# Reading a nanobody interface on a RelE-family toxin

Target, a RelE/StbE-family mRNA interferase toxin from Archaea: MMNWEISVTEEFSKQFKKHRKDGEFVKALDRKIERLKENPHSVGDRLSGNLHGYKSTRITGKLRLIFKIVLDKNEVQLTAIDHRKFDYDRFNFT

Starting binder, a 114-residue nanobody: QVQLVESGGGLVQAGGSLRLSCAASGSPLILYDAGWYRQAPGKQRELVAAIDIADDINYADSVKGRFTLSRDNAKNTVYLQMNSLKPEDTAVYYCNVRSLRSYWGQGTQVTVSS

Modelled complex:
């Protein structure tokens, strides 16, 4: 059974560079990516509203990985990191 | 499941240049430490040059000023530009990509004649 391909967006790359010297963050992200390669449907939760079609999963602390499953390419696109860009307080009760 | 394909090795006269390429597939190289190791006959494999995920580059003392490591994220490829080659640079050169797991290419021979 083939593993899923991984791709990244420019936004993800920019945000990754802010955290890439944090060893705990890098290790946690790598574990998530390995699980995404095996079965992205089993990782994280679907998002709603203007983020419909995306999923998120915790990396460390308040940091979440936002990703999209691209079925026709057998690919997982890593779209963003940073809880602040997906401020759930503005979409839900606070 | 990162696959690595090395190329660019060969025979060159001392003082010459070669450019090694390591094309990766399966995952974007930006997510990994990447670099080149080499192994000469009868010697242990040694680091030549590496770039970590923070884009910090380290070179072995024996190659500083002569070799340049670079990464092209658009082509998902790591390059080693080797200038001012010496006979002692003769070795099999291996591409390495690493995170929690380590991935190796099959190696490419570089031979520098005097």

Toxins of this family typically halt translation by cutting mRNA. Everything said here about structure and binding is computed, not measured.

Binder residues are counted sequentially along the chain, not by an antibody scheme. The starting nanobody uses all three of its variable loops. In CDR1, P28 rests on the target strand residues I6, S7 and V8, L31 sits against the helical residues F12 and I33, and Y32 hydrogen-bonds to K37. In CDR2, I53 lies against R20 and V26, A54 touches K21, and D55 forms a salt bridge with R20. In CDR3, S99 and L100 both hydrogen-bond to D30. The site is therefore a greasy patch ringed by charge.

## The charged helix face: D30, E34 and K37

In terms of predicted binding, is the S27→Q + D55→G + S99→D + Y103→W variant an improvement or a regression over the best design so far, which is the starting design?

A regression, and a large one by prediction. D55 gives up its salt bridge with the target's R20, because glycine has no charge to offer, and S99 gives up its hydrogen bond to D30. S27 and Y103 made only light contact near K37. The model cannot place the variant reliably, so the blame cannot be divided. The starting design stays.

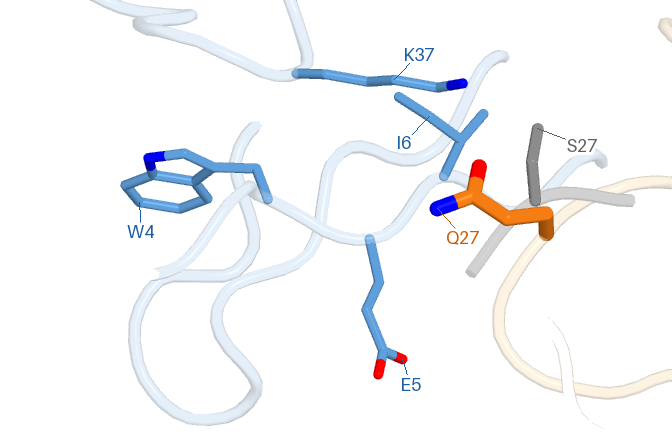
Close-up of S27→Q near target residues W4, E5, I6 and K37, with the old side chain gray, the new one orange and the target blue. In every panel, a dashed line is a polar contact in that particular model; the discussion ignores those that don't recur across predictions.

What is the expected binding outcome of Y32→L in the starting design?

Probably unchanged binding. Y32 hydrogen-bonds to the target's K37; L32 cannot, and it makes no lasting contact of its own. The predicted tie suggests that this hydrogen bond contributes little. The substitution is not carried forward.

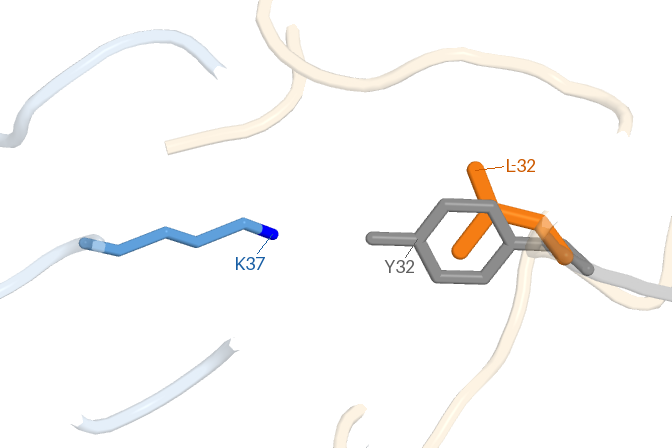
Close-up of Y32→L beside target residue K37.

Tag the S99→D variant, on predicted binding, with one of: better, worse, tie.

Worse, by a wide margin in the prediction. S99 hydrogen-bonds to the target's D30. Aspartate puts a negative charge beside that negative residue, with E34 also near, so repulsion is a likely reason. Here the substitution stands alone, so it could account for much of the earlier group's fall. The starting design remains the best so far.

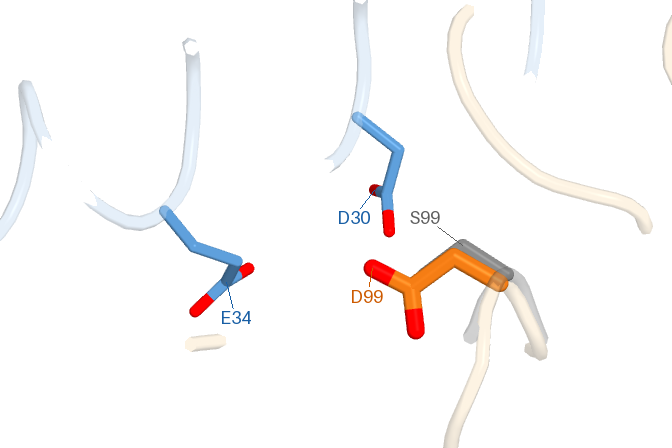
Close-up of S99→D, laid onto the earlier design's pose, near target residues D30 and E34.

## The greasy patch: V8, F12, F16, V26 and I33

Is predicted binding to the target diminished in the G26→P + I30→T + L31→F + L100→I variant?

Yes, strongly diminished, according to the model. L31 sits against F12 and I33, L100 lies on D30, and I30 grazes V8, S13 and F16, while G26 brushes the strand around E5. No dependable placement emerges for the new side chains. Threonine is more polar than isoleucine and may suit the greasy surroundings less well, but four substitutions together leave the cause open. None is kept.

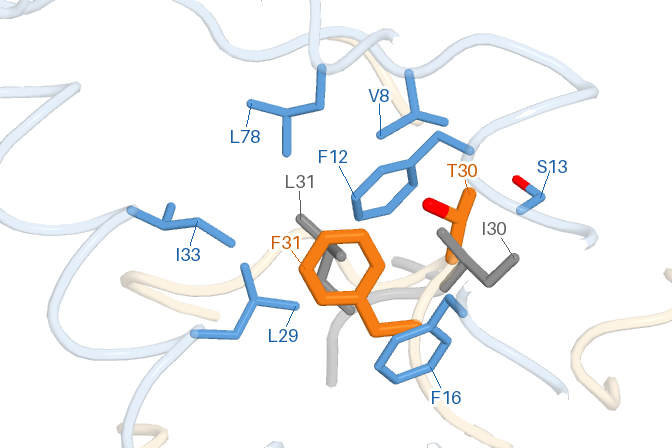
Close-up of L31→F and I30→T among target residues V8, F12, S13, F16, L29, I33 and L78.

In terms of predicted binding, is the G26→K + P28→K + I53→T + Y103→R variant an improvement or a regression over the best design so far?

A regression, again predicted to be large. P28 covers I6, S7 and V8, and I53 covers R20 and V26; G26 and Y103 only skim the surface. The group trades two greasy residues for a charged and a polar one, which probably costs hydrophobic contact. The modelled pose is too uncertain to show which change matters most, and the starting design stands.

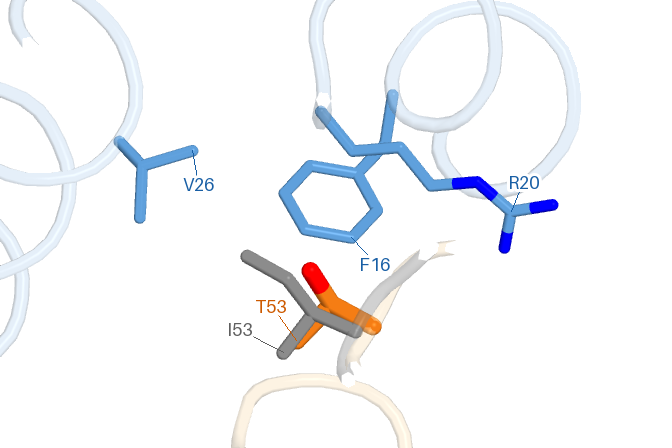
Close-up of I53→T, laid onto the earlier design's pose, near target residues F16, R20 and V26.

What is the expected binding outcome of I30→L + Y32→I + D33→T + D55→E?

Probably diminished binding, by a plain margin. I30 grazes V8, S13 and F16, Y32 bonds to K37, D55 pairs with R20, and D33 has no lasting contact with the target. Glutamate keeps the negative charge at position 55, and the Y32→L tie suggests that the K37 bond is dispensable. The contacts therefore do not explain the loss, and the new pose is unreliable. Nothing is carried forward.

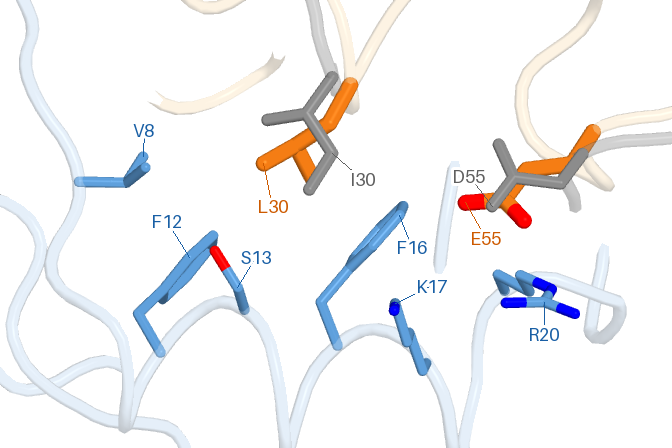
Close-up of I30→L and D55→E near target residues V8, F12, S13, F16, K17 and R20.

Tag the I30→M variant, on predicted binding, with one of: better, worse, tie.

Better, in the model's ranking. I30 only grazes V8, S13 and F16, whereas M30 settles firmly against S13 and F16. Methionine's longer, flexible and still greasy side chain probably reaches F16 more fully. M30 is carried forward into the best design so far.

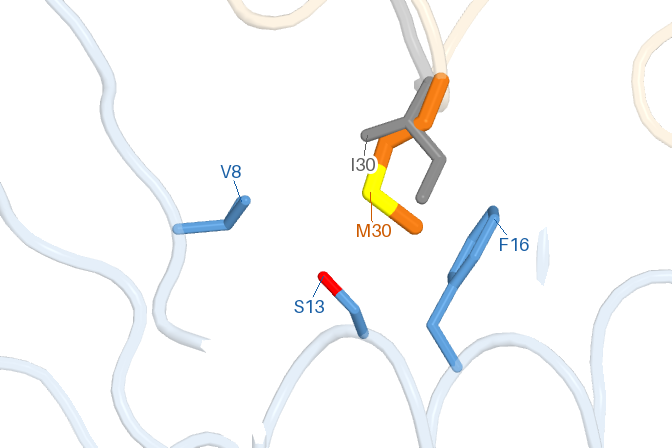
Close-up of I30→M near target residues V8, S13 and F16.

Is predicted binding to the target diminished in the G26→Y + S27→Y + A54→D + D55→Y variant?

Yes, and the predicted drop is large. In the M30 design, G26 bonds backbone to backbone with I6, A54 touches K21, D55 holds its salt bridge with R20, and S27 lies loosely near I6 and K37. Tyrosine at 55 removes the charge that pairs with R20, a plausible part of the loss, though bulk arrives at 26 and 27 too. The model finds no trustworthy arrangement, and the M30 design stays.

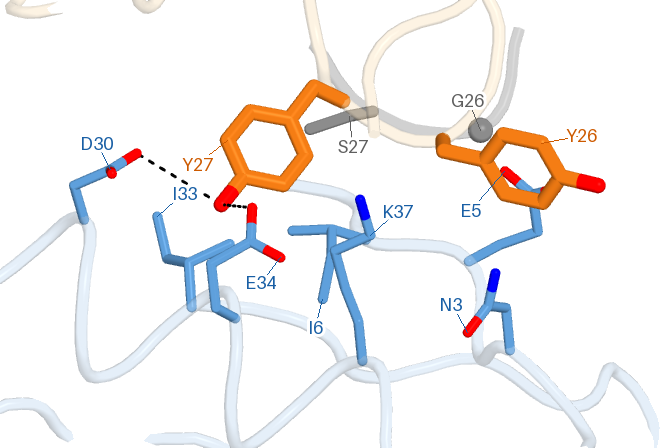
Close-up of G26→Y and S27→Y near target residues N3, E5, I6, D30, I33, E34 and K37.

In terms of predicted binding, is the I53→V variant an improvement or a regression over the best design so far?

An improvement, by prediction. Both side chains sit against V26, but the backbone bond from position 53 to R20 is no longer seen. Elsewhere, L100 gains contact with R31 while A54 loses K21. That mixed ledger does not clearly explain the gain; the slightly smaller side chain may simply fit better. V53 joins M30 in the best design so far.

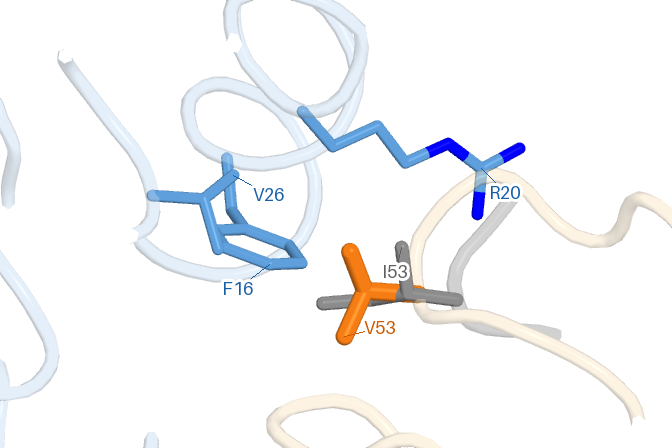
Close-up of I53→V near target residues F16, R20 and V26.

## The strand edge and the basic loop: N3, E5, R20 and K21

What is the expected binding outcome of G26→R + D33→T + D55→E + S99→G?

Probably improved binding. R26 keeps the backbone bond to I6 and adds a salt bridge with E5 and a side-chain hydrogen bond to the backbone of N3. E55 keeps the salt bridge with R20 and lies more closely against it. T33, like D33, has no lasting contact, and G99 still brushes D30. V53 also gains F16, and L100 a backbone bond to D30. Opposite charges meeting at E5 may help, but the group shares the credit. All four substitutions are carried forward.

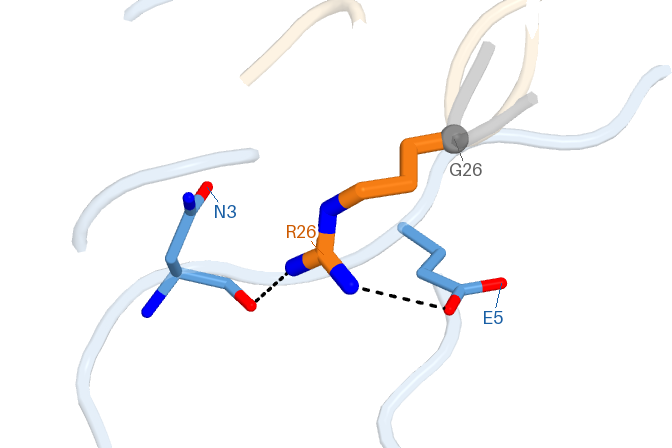
Close-up of G26→R near target residues N3 and E5.

Tag the A54→P variant, on predicted binding, with one of: better, worse, tie.

Worse, and by a large predicted margin. A54 is a small residue resting against K21. Proline is bulkier and stiffens the backbone, which probably disturbs this loop, although the model gives no reliable pose to confirm it. A54 stays.

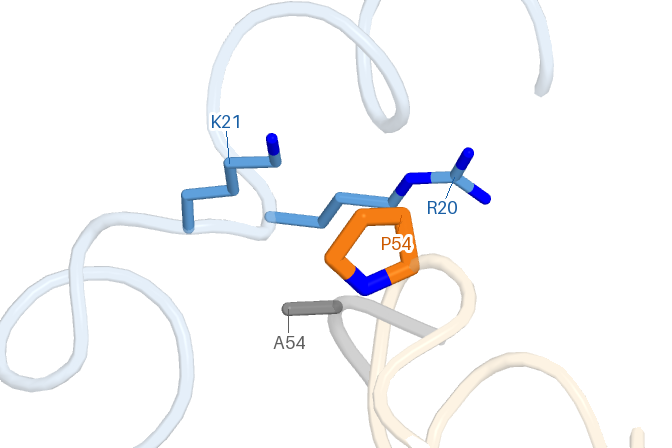
Close-up of A54→P, laid onto the earlier design's pose, near target residues R20 and K21.

Is predicted binding to the target diminished in the R26→G variant?

No, it is computed to be undiminished. G26 keeps only the backbone bond to I6, losing the contacts with N3 and E5, and the binder's R101 also loses salt bridges with E34 and E38. That so much can vanish without a predicted cost suggests that these surface charge pairs add little. R26 remains in the best design so far, but it did not clearly earn the preceding gain.

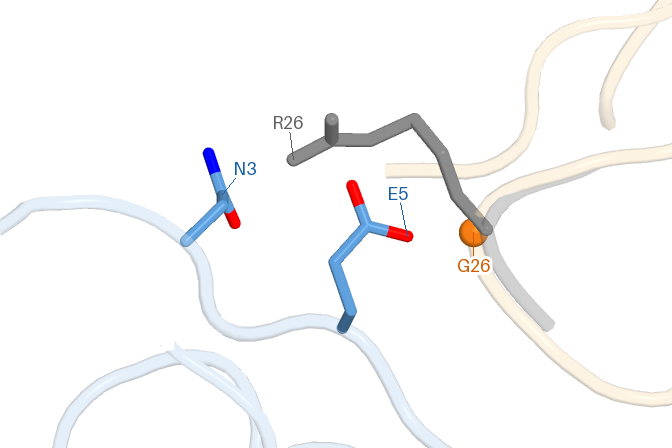
Close-up of R26→G near target residues N3 and E5.

## CDR1 across the helices, and its neighbors

In terms of predicted binding, is the S27→G + L31→V + Y32→K + Y103→V variant an improvement or a regression over the best design so far?

A regression, of plain size in the prediction. K32 swaps the bond to K37 for salt bridges with D30 and E34. V31 still meets F16 and I33 but loses F12, and V103 loses its light touch on the helix. G27 reaches K37 through its backbone instead of its side chain. L100 also drops its backbone bond to D30. Valine's smaller greasy surface may be one cost that the new salt bridges do not repay. None of the four is kept.

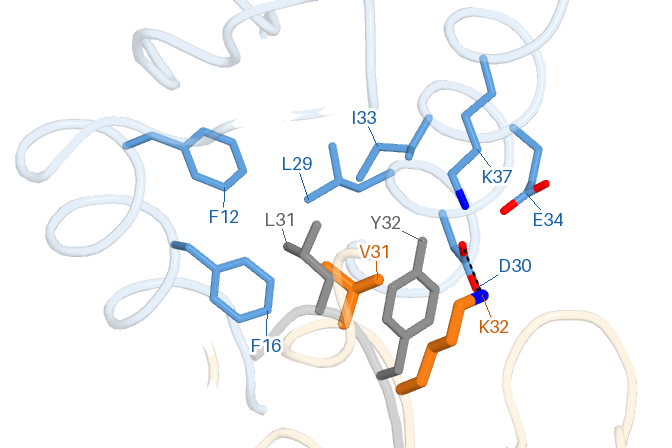
Close-up of L31→V and Y32→K near target residues F12, F16, L29, D30, I33, E34 and K37.

What is the expected binding outcome of R26→K?

Probably unchanged binding. K26 keeps the salt bridge with E5 and the backbone bond to I6, losing only the side-chain bond to N3's backbone. Lysine carries the same positive charge, so a tie is unsurprising. R26 stays.

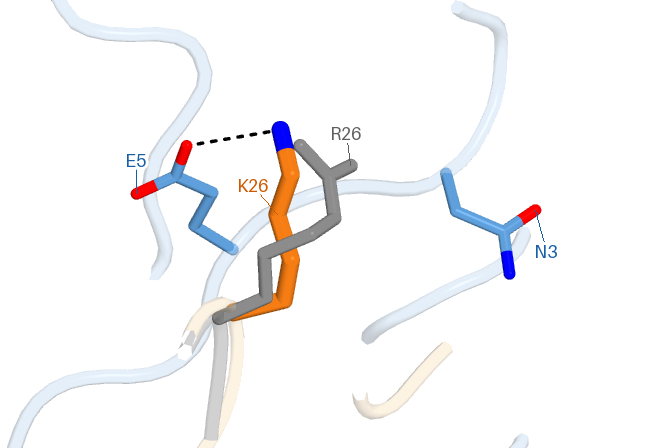
Close-up of R26→K near target residues N3 and E5.

Tag the R26→F + Y32→K + E55→R + G99→L variant, on predicted binding, with one of: better, worse, tie.

Worse, with a large predicted drop. R26 loses its charge partner E5, and E55 its partner R20. Arginine at 55 would set positive against positive, a likely contributor, but the pose is unsettled and the four effects cannot be separated. The best design so far is unchanged.

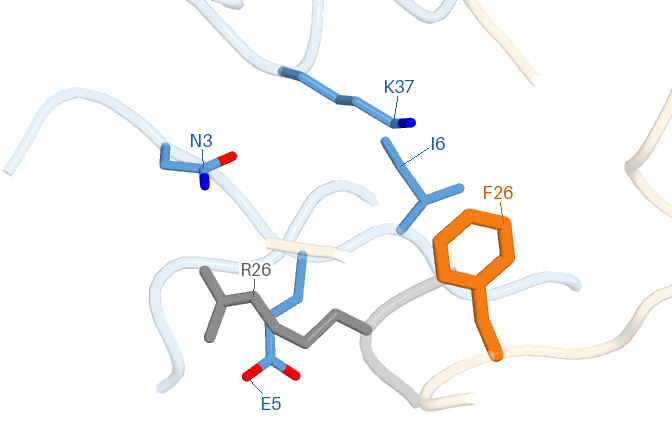
Close-up of R26→F, laid onto the earlier design's pose, near target residues N3, E5, I6 and K37.

Is predicted binding to the target diminished in the E55→D variant?

No, it is expected to hold level. D55 keeps the salt bridge with R20, and V53 gains a backbone bond to the same residue. Either acid supplies the negative charge, which is probably what counts here. E55 stays.

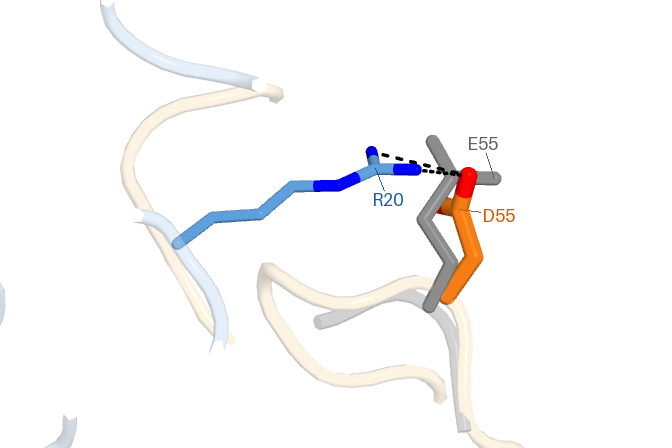
Close-up of E55→D near target residue R20.

In terms of predicted binding, is the S27→A + P28→R + Y32→R + L100→A variant an improvement or a regression over the best design so far?

A regression, and the model makes it a large one. A27 loses K37, R28 keeps I6 but leaves S7 and V8, and A100 keeps its backbone bond to D30 without the side-chain contact with D30 and R31. R32 gains salt bridges with D30 and E34, yet sits close to the like-charged K37. Lost side-chain contact probably outweighs the added charge pairs, though no single change can be blamed. All four are dropped.

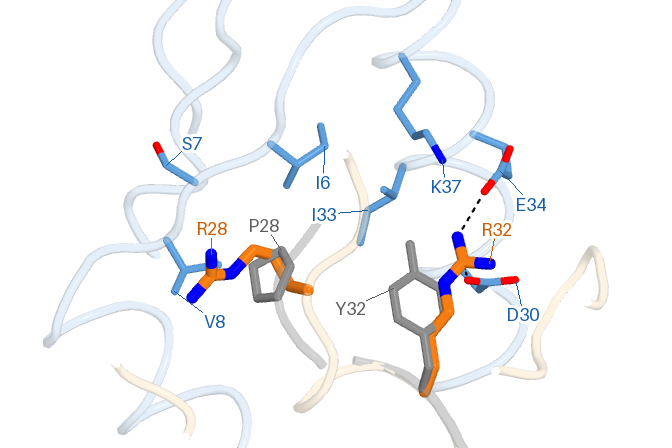
Close-up of Y32→R and P28→R near target residues I6, S7, V8, D30, I33, E34 and K37.

What is the expected binding outcome of S27→N + L31→I + G99→R + Y103→F?

Probably much diminished binding. S27 bonds to K37, L31 sits against F12, F16 and I33, and G99 and Y103 touch the helix lightly. Without a dependable pose, the contacts do not say which substitution does the harm. The best design so far keeps its original residues.

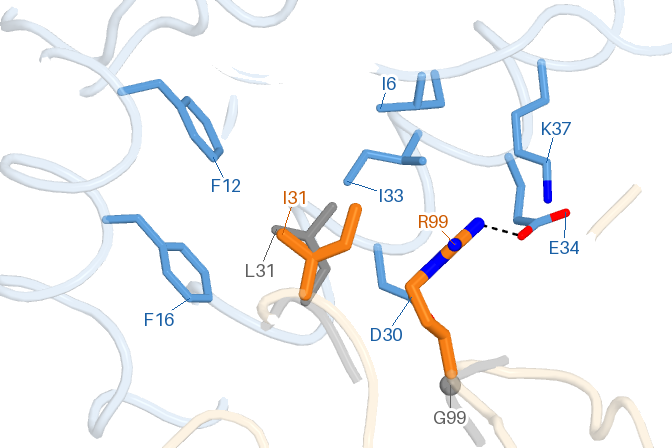
Close-up of L31→I and G99→R near target residues I6, F12, F16, D30, I33, E34 and K37.

## The finished interface and what the target wants

The overall best is the design from the G26→R group, which also holds M30 and V53: QVQLVESGGGLVQAGGSLRLSCAASRSPLMLYTAGWYRQAPGKQRELVAAIDVAEDINYADSVKGRFTLSRDNAKNTVYLQMNSLKPEDTAVYYCNVRGLRSYWGQGTQVTVSS

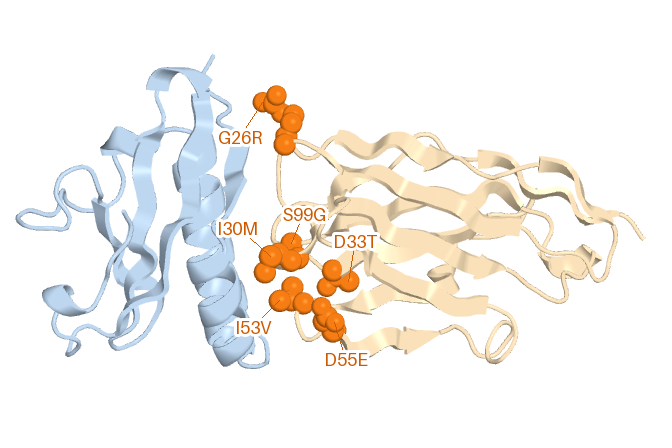
The whole final complex, with the target pale blue, the binder pale orange and the side chains that differ from the start shown as orange spheres.

It is predicted to bind far better than the starting design, though its modelled interface is only moderately certain.

The predictions favor a greasy core. Methionine at 30, against S13 and F16, and valine at 53, against F16 and V26, each helped alone. P28, L31 and L100 complete that core; every replacement tried there fell within a losing group, so keeping them is prudent rather than proven.

Around the core, charge and size matter. Position 55 favors an acid facing R20, and aspartate and glutamate are predicted to serve equally. Position 54 favors small alanine; proline there is costly by itself. Position 99 accepts serine or glycine, but aspartate beside D30 is strongly disfavored.

Other positions look more forgiving. Glycine, lysine and arginine tie at 26 in the later design, and leucine matches tyrosine at 32 in the starting one. Lysine or arginine at 32 gains salt bridges, yet appears only in groups that lose. The computed lesson is to fill the greasy patch first, match charges at its rim, and not expect an extra salt bridge to make up for lost core contact.